# Fitting a two-helix minibinder to a hemerythrin domain

The site on this hemerythrin domain-containing protein from Clostridia mixes exposed phenylalanines and methionines with lysines, glutamines and acidic residues. A binder has to cover the oily side chains without stranding the polar groups between them.

Target sequence: MTIALLQKQHEQIHEIIQELLHVPQEKLEEKAFDISMKIGQLAGVLLFHLQSEDKFLYPNLMEHENSHIRSTAVAFTEEMGNLGEKFSAFKAKYMQPKNIKANPEKFRQDLGEIVAELKNRIEREEMELYPLLGK

Starting binder, 68 residues forming two helices joined by a loop: EEERRRIAEELREIALKQLRKFRKEARKIVREARDSGDDFDEEDARKKFRVFLRENLSSFDQYLRALQ

The two are predicted to dock like this:
């Protein structure tokens, strides 16, 4: 049940990321407002995902009797905190269409970087973190 | 059943808070574009804003149904 919810959230995040990545470089200035709105959508889903994990996943794992499980959970929360800060900076900058229009090449670079980190985190959650539920 | 209902209510509250936050930010985007004198289609932007809110609410409903 809890894993199914978290995986559904991962699917939504991937879908939004694909929509952002599919905007051609030459269309970034024209579609800057649409992109800013889609970034807002991504932020909403991502924050909901993090809060779902904080509420329903981590309390069990961080108080688990097995110290390896506890340390794994702590490492994941620390890594997500760092990613959350990077994403917040990205969102703050690019939910302003003027900043996309001012330097579309920089936007594309920054998008690629944050997307790579998000995809890597999602993969690690499914491969390393979620299997610890129920142990 | 009560535990699942409690979880669903907490998730709904979180989702509504995030939607309110995004609505506030989106209104700021529209205001700043209008004030900057950009060639900006305000009606199209408001339509896209309404679609965004509807899609996000539908997504949250799907998550809540997954808890059943």
């Amino acid at each position: 049940m809890t894993i199914a919810l978290l995986q559904k959230q991962h699917e939504q995040i991937h879908e939004i990321i694909q929509e952002l990545l599919h905007v051609p470089q030459e269309k970034l200035e024209e579609k800057a407002f649409d992109i800013s709105m889609k970034i807002g959508q991504l932020a909403g889903v991502l924050l909901f995902h993090l809060q779902s994990e904080d509420k329903f996943l981590y309390p069990n794992l961080m108080e688990h009797e097995n110290s390896h499980i506890r340390s794994t959970a702590v490492a994941f929360t620390e890594e997500m905190g760092n990613l959350g800060e990077k994403f917040s900076a990205f969102k703050a900058k690019y939910m302003q269409p003027k900043n996309i229009k001012a330097n579309p090449e920089k936007f594309r670079q920054d998008l690629g970087e944050i997307v790579a980190e998000l995809k890597n985190r999602i993969e690690r959650e499914e491969m390393e973190l979620y299997p610890l539920l129920g142990k | 059943e009560e535990e699942r209902r409690r979880i669903a209510e907490e998730l709904r509250e979180i989702a509504l808070k995030q939607l309110r936050k995004f609505r506030k930010e989106a209104r700021k985007i529209v205001r700043e574009a209008r004030d900057s004198g950009d060639d900006f289609d305000e009606e199209d932007a408001r339509k896209k804003f309404r679609v965004f809110l509807r899609e996000n609410l539908s997504s949250f409903d799907q998550y809540l149904r997954a808890l059943q």

All structures and binding effects here are computational predictions, with no experimental measurement behind them. Each mutant is built from and compared with the baseline, the best design up to that point. Substitutions are always in the binder.

## The two helices

What happens when glutamate 10 goes to tyrosine, lysine 48 to leucine and phenylalanine 60 to glutamate? The mutant is predicted to weaken binding, and it cannot be placed reliably on the target. In the baseline, Glu10 grazes target Lys55 and Phe56, Lys48 forms a salt bridge with target Asp34, and Phe60 rests on target Phe48. Removing an ion pair or putting charge beside an aromatic ring could each be costly.

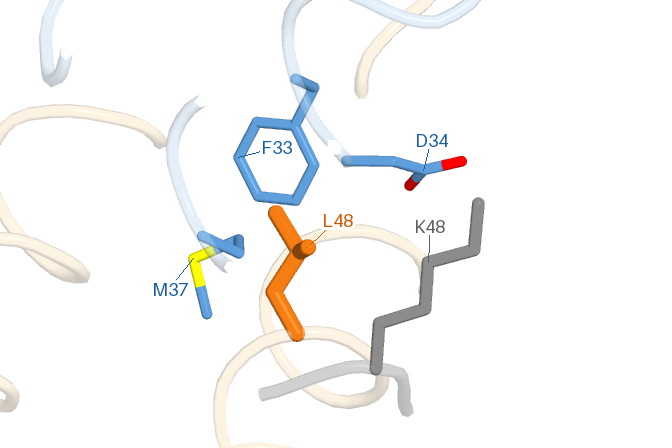
Lysine 48 to leucine, overlaid on the baseline pose near target Phe33, Asp34 and Met37, with the old side chain gray, the new one orange and target residues blue. In every panel, a dashed line is a polar contact in that particular model; the text counts only contacts that most of the models share.

How does isoleucine 29 to methionine, in the first helix, fare? It is a predicted gain and becomes the baseline. Isoleucine touches target Phe33, Met95 and Pro97, and methionine keeps these while adding Ser36 and Met37. Its longer, unbranched chain probably follows this mostly nonpolar surface more closely.

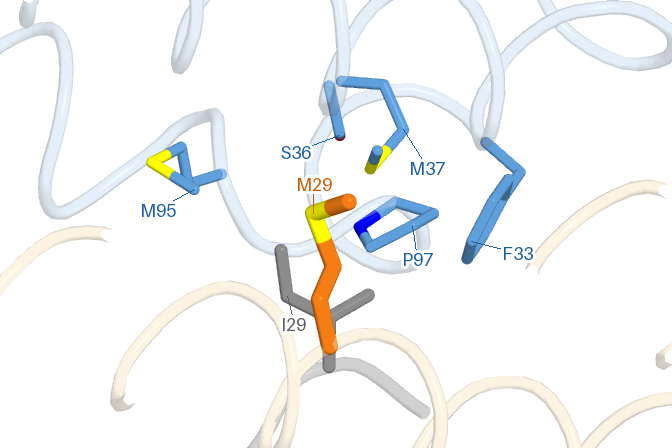
Isoleucine 29 to methionine among target Phe33, Ser36, Met37, Met95 and Pro97.

What follows from glutamine 18 to isoleucine with serine 59 to asparagine? Predicted affinity is higher, and both substitutions are kept. Gln18 contacts target Leu47 and hydrogen-bonds to Gln51, whereas Ile18 lies against Gly44, Leu47 and Phe48. In the second helix, Asn59 gives up serine's hydrogen bond to target Gln12. Binder Glu10 also gains a salt bridge with target Lys55. Better nonpolar packing may outweigh the lost hydrogen bonds, though neither substitution is tested alone.

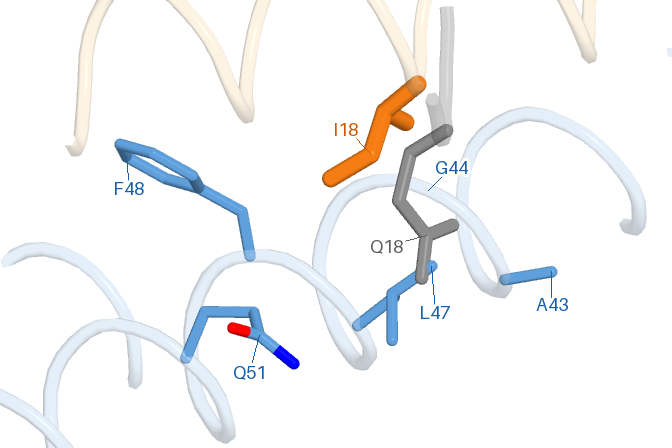
Glutamine 18 to isoleucine beside target Gly44, Leu47, Phe48 and Gln51.

What does tyrosine 63 to methionine do near the end of the second helix? Predicted binding is essentially unchanged, so tyrosine stays. Methionine extends the contact from target Leu5 to Gln9, Gln12 and Phe48, while binder Leu11 loses touch with target Gln51 and Lys55. Touching more residues at one position need not improve the whole interface.

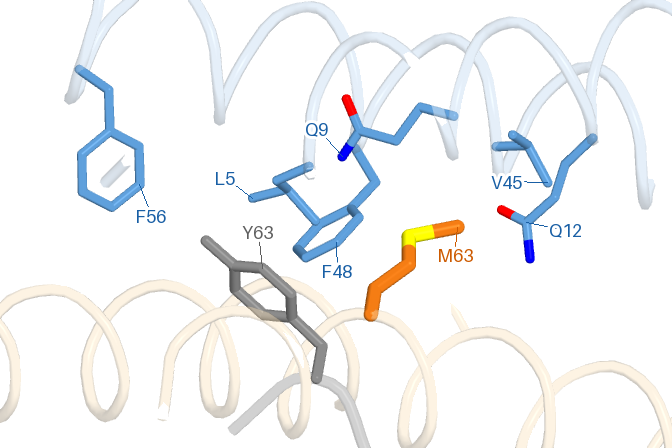
Tyrosine 63 to methionine near target Leu5, Gln9, Gln12 and Phe48.

How does the second helix respond to alanine 45 to valine and phenylalanine 60 to methionine? The pair is computed to be about neutral and is not kept. Valine meets target Phe33 just as alanine does, while Met60 loses the contact with target Phe48. That ring contact appears dispensable, at least in this combination.

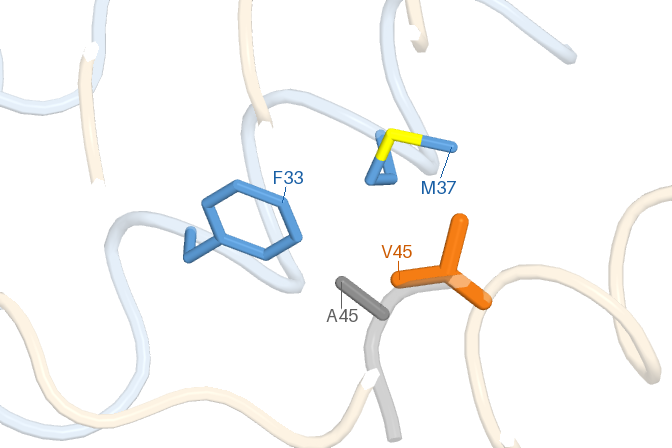
Alanine 45 to valine beside target Phe33 and Met37.

## Around target Phe48 and the polar edges

What comes of isoleucine 14 to glutamine, lysine 48 to histidine and leucine 67 to tryptophan? The result is a large predicted loss, with no dependable binding pose. The baseline sets Ile14 against target Gln51, Lys48 against Asp34 and Leu67 against Met1. Histidine is shorter than lysine and mostly uncharged, so it is unlikely to preserve the salt bridge. The polar glutamine or bulky tryptophan may also contribute.

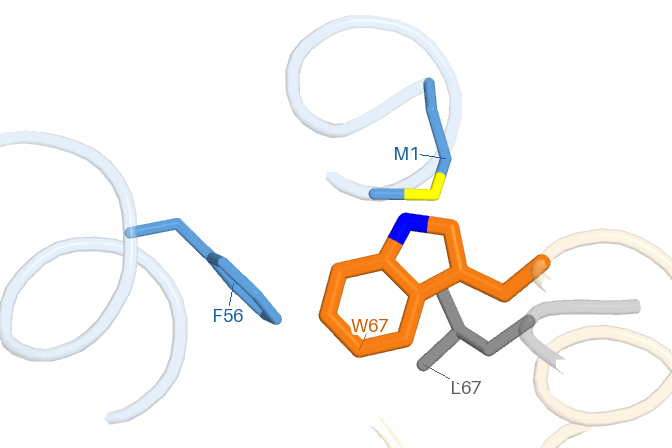
Leucine 67 to tryptophan, overlaid on the baseline pose near target Met1 and Phe56.

And if isoleucine 14 goes to serine, aspartate 38 to histidine and lysine 48 to tyrosine? This mutant is predicted to diminish binding greatly, and its placement is uncertain too. It shrinks the side chain facing target Gln51 and removes the charges that pair binder Asp38, in the loop, with target Lys101 and binder Lys48 with target Asp34. Every Lys48 replacement so far accompanies an unreliable pose, although always alongside other substitutions.

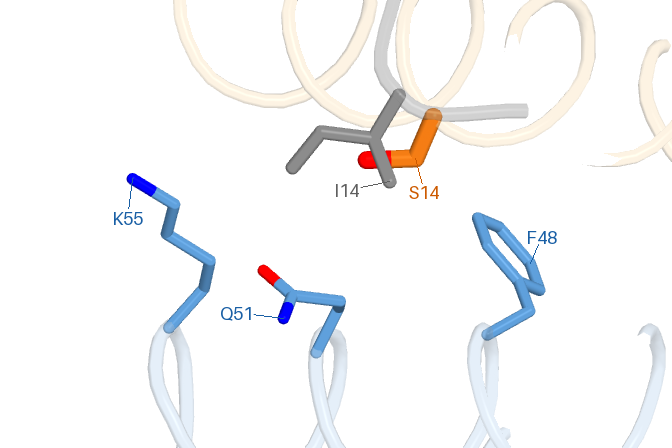
Isoleucine 14 to serine, overlaid on the baseline pose near target Phe48, Gln51 and Lys55.

What is the effect of alanine 15 to glycine with isoleucine 18 to valine? Predicted affinity is lower, and the baseline stands. Val18 still reaches target Gly44, Leu47 and Phe48, but Gly15 only skims the Phe48 ring that alanine sits against. Binder Glu10 also loses its salt bridge. Each substitution removes a carbon, and glycine tends to destabilize helices, so looser packing is a plausible cause.

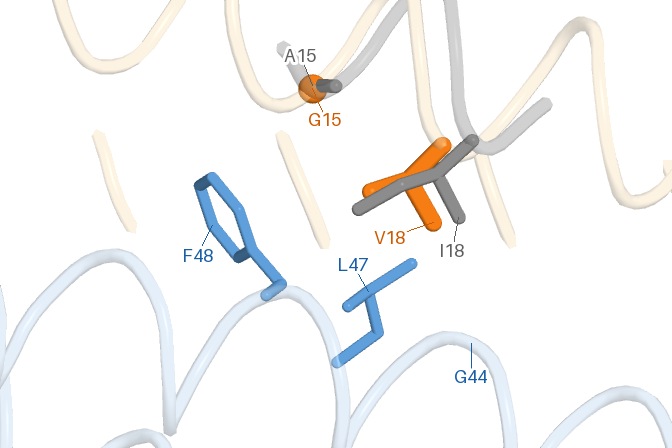
Isoleucine 18 to valine and alanine 15 to glycine facing target Gly44, Leu47 and Phe48.

How do glutamate 55 to lysine and tyrosine 63 to aspartate, both in the second helix, turn out? They are predicted to strengthen binding and join the baseline. Where tyrosine touches only target Leu5, Asp63 also meets Phe48, forms a salt bridge with Lys8 and hydrogen-bonds to Gln9. Binder Gln62 gains a hydrogen bond to target Lys8, and binder Leu64 reaches Phe48. The new lysine just brushes target Gln41, so the carboxylate's polar partners offer the likelier, though unisolated, explanation.

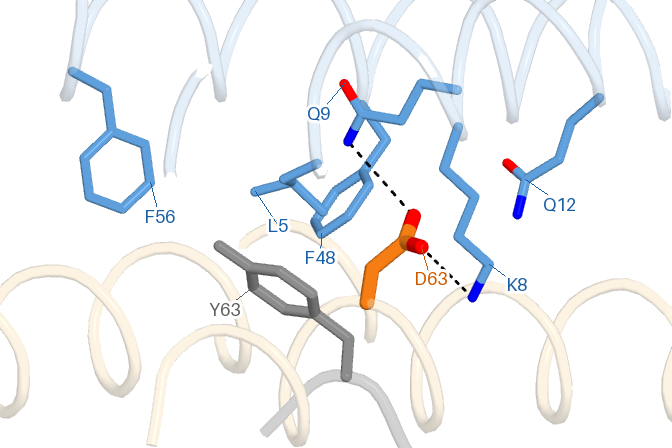
Tyrosine 63 to aspartate among target Leu5, Lys8, Gln9, Gln12 and Phe48.

## The first helix and the target's Phe33 patch

What results from methionine 29 to tyrosine, valine 30 to methionine and phenylalanine 40 to histidine? Together they are computed to be strongly unfavorable and are discarded. All three baseline residues contact target Phe33, and none of the replacements does. Tyr29 touches only target Met95, giving up Ser36, Met37 and Pro97 as well. The nonpolar cluster where the first helix meets the loop seems to come apart.

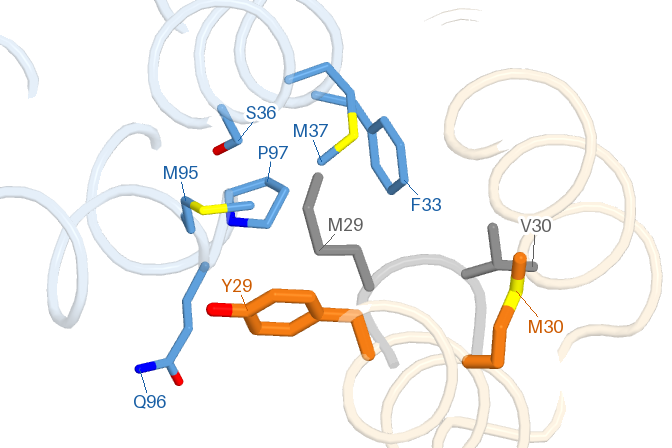
Methionine 29 to tyrosine and valine 30 to methionine near target Phe33, Met37, Met95 and Pro97.

Where do glutamate 25 to arginine and methionine 29 to leucine lead? Predicted affinity is far lower, and the binder adopts a different pose. Glu25 pairs with target Lys91 and touches Met95, while arginine finds no lasting partner. Leu29 retains target Phe33 and Met37 but not Ser36 or Pro97. Reversing the charge opposite a lysine may drive the shift, perhaps compounded by leucine's shorter reach.

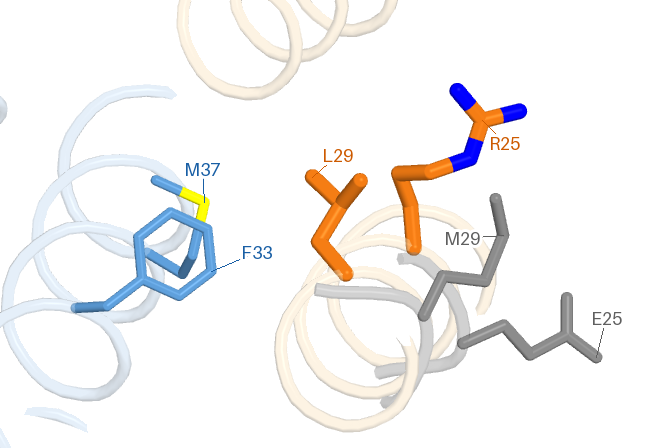
Methionine 29 to leucine and glutamate 25 to arginine, with the old binder overlaid on the new pose near target Phe33 and Met37.

What about glutamate 10 to lysine with asparagine 56 to glutamine? The mutant is predicted to weaken binding sharply and yields no trustworthy pose. Baseline Glu10 pairs with target Lys55, so lysine would turn attraction into repulsion. Glutamine lengthens a side chain already in contact with target Gln41, which could also disturb the fit.

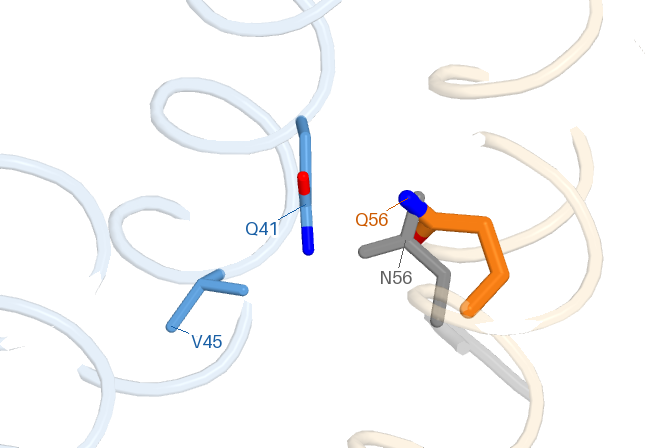
Asparagine 56 to glutamine, overlaid on the baseline pose near target Gln41 and Val45.

How do leucine 16 to alanine and glutamate 32 to aspartate affect the design? Predicted affinity stays about level, and the baseline is retained. Neither first-helix position makes a persistent target contact before or after, which probably explains the tolerance.

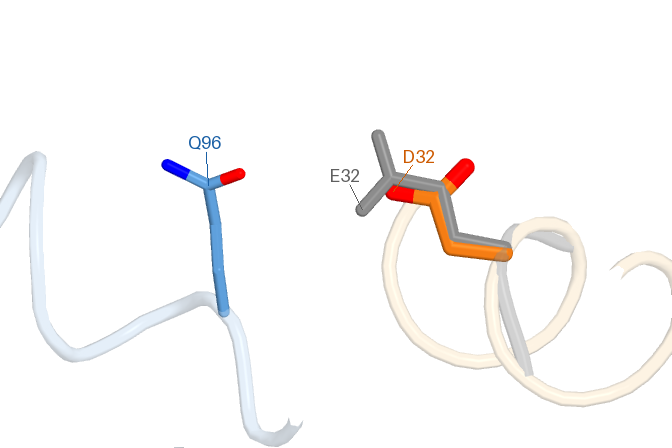
Glutamate 32 to aspartate near target Gln96.

## Across the helices and loop

What happens with isoleucine 14 to serine, phenylalanine 52 to tyrosine and aspartate 63 to glutamate? This is a predicted loss, so none is kept. Ser14 hardly reaches target Gln51, and position 52 trades target Met37 and Lys38 for Gln41. Glu63 touches target Leu5 and Lys8 but lacks aspartate's salt bridge, hydrogen bond and Phe48 contact. Side-chain length may matter here as well as charge.

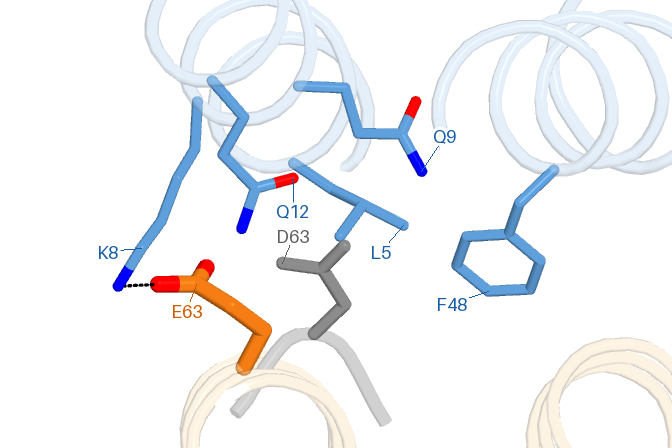
Aspartate 63 to glutamate among target Leu5, Lys8, Gln9, Gln12 and Phe48.

How does a mutant taking phenylalanine 22 to methionine, phenylalanine 40 to isoleucine and arginine 65 to glutamate compare? It is predicted to boost binding and becomes the baseline. Phe22 lies on target Met37 and Gly40, whereas methionine only grazes Gly40 and Gln41. Ile40 preserves the loop's contact with target Phe33, and position 65 stays off the interface. Binder Asn56 gains a hydrogen bond to the backbone of target Gln41, but the contacts do not clearly explain the gain.

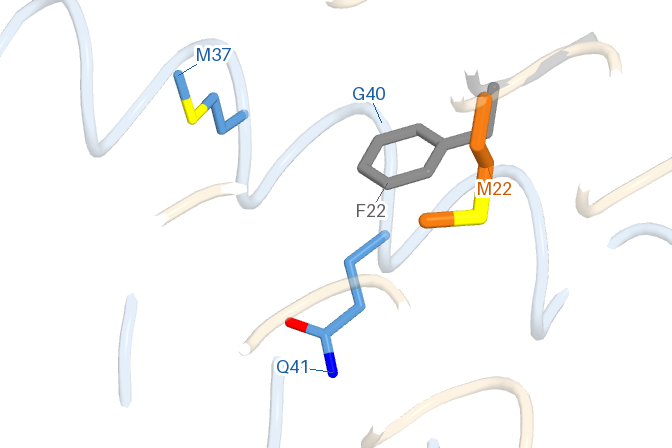
Phenylalanine 22 to methionine beside target Met37, Gly40 and Gln41.

What do isoleucine 7 to methionine, alanine 8 to valine and isoleucine 14 to methionine do to the first helix? They are computed to be highly unfavorable and are dropped. Met14 adds target Phe48 to its Gln51 contact, and position 8 remains without a partner. Met7 keeps target Phe56 but loses Lys55, as do binder Glu10 and Leu11. Disruption around that lysine may outweigh the added packing.

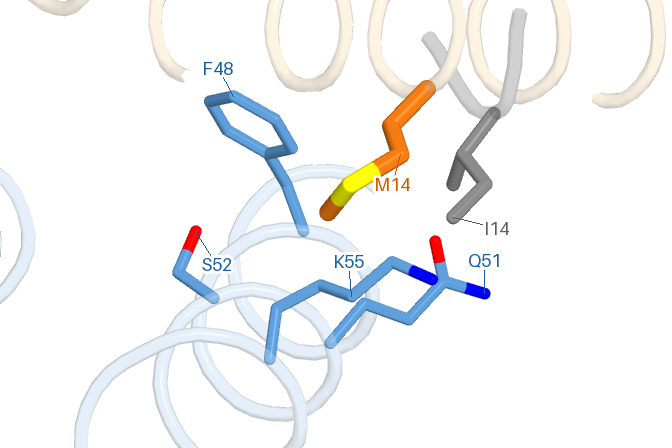
Isoleucine 14 to methionine near target Phe48, Gln51, Ser52 and Lys55.

How does isoleucine 7 to methionine fare when paired with valine 30 to alanine? Predicted affinity is lower, so the baseline holds. Met7 again loses target Lys55, and binder Leu11 again parts from Gln51 and Lys55. Ala30 forfeits valine's light contact with target Phe33. The recurring pattern suggests that isoleucine's shape helps seat this end of the helix.

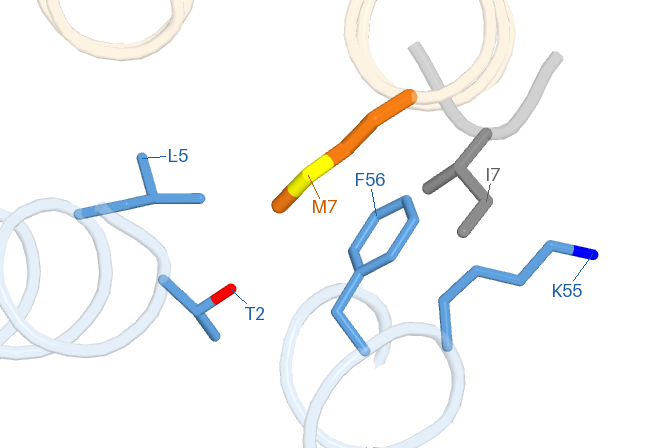
Isoleucine 7 to methionine near target Thr2, Leu5, Lys55 and Phe56.

What comes of valine 30 to alanine with alanine 33 to tyrosine? The pair is predicted to diminish binding and is set aside. Position 30 only skims target Phe33 either way. Unlike alanine, binder Tyr33 reaches target Phe33 and Pro97 and hydrogen-bonds to Lys101. However, binder Asn56 loses its hydrogen bond and Phe52 loses target Lys38, so a gain at the edge may come at the center's expense.

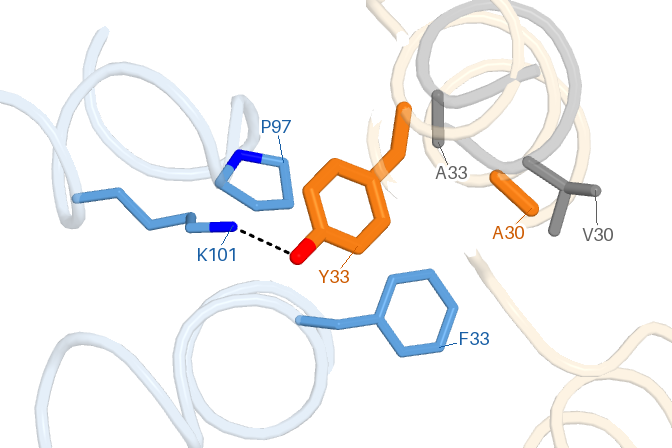
Alanine 33 to tyrosine and valine 30 to alanine beside target Phe33, Pro97 and Lys101.

## What this target wants

The best design overall carries Ile18, Met22, Met29, Ile40, Lys55, Asn59, Asp63 and Glu65 as its substitutions. Its predicted binding is far stronger than that of the start, and its interface is modelled with confidence.

Final sequence: EEERRRIAEELREIALKILRKMRKEARKMVREARDSGDDIDEEDARKKFRVFLRKNLSNFDQDLEALQ

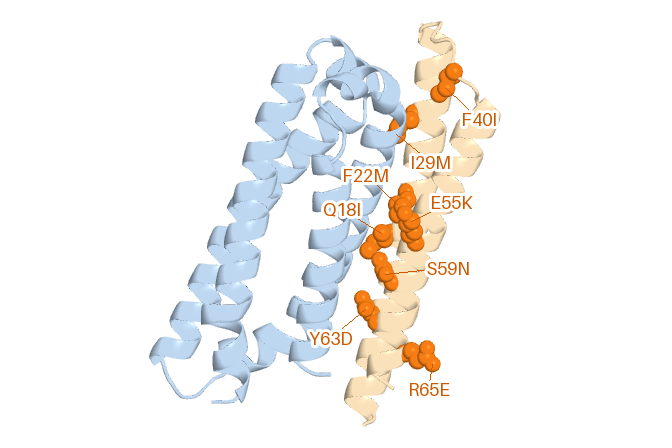
The final complex, with the target pale blue, the binder pale orange and side chains that differ from the start as orange spheres.

The predictions favor nonpolar side chains over two target patches. Binder Leu11, Ala15, Ile18, Phe60 and Leu64 surround target Phe48, with Ile7 and Ile14 nearby. Binder Met29, Ile40, Ala45, Phe49 and Phe52 cover the region of target Phe33 and Met37. The flexible methionine at 29 is the only gain traced to a single substitution.

Around these patches, the predictions favor complementary polar groups: binder Glu10 opposite target Lys55, Glu25 opposite Lys91, and Lys48 opposite Asp34. The short Asp63 hydrogen-bonds to target Gln9 and Gln12 in the final model, and Asn56 to the Gln41 backbone.

Although the evidence comes from combined substitutions, the predictions argue against removing or reversing those paired charges, replacing Ile7, Ile14 or Val30, trimming Ala15 and Ile18, or putting tyrosine or leucine at 29. They also disfavor adding bulk for new contacts when established ones are lost in exchange.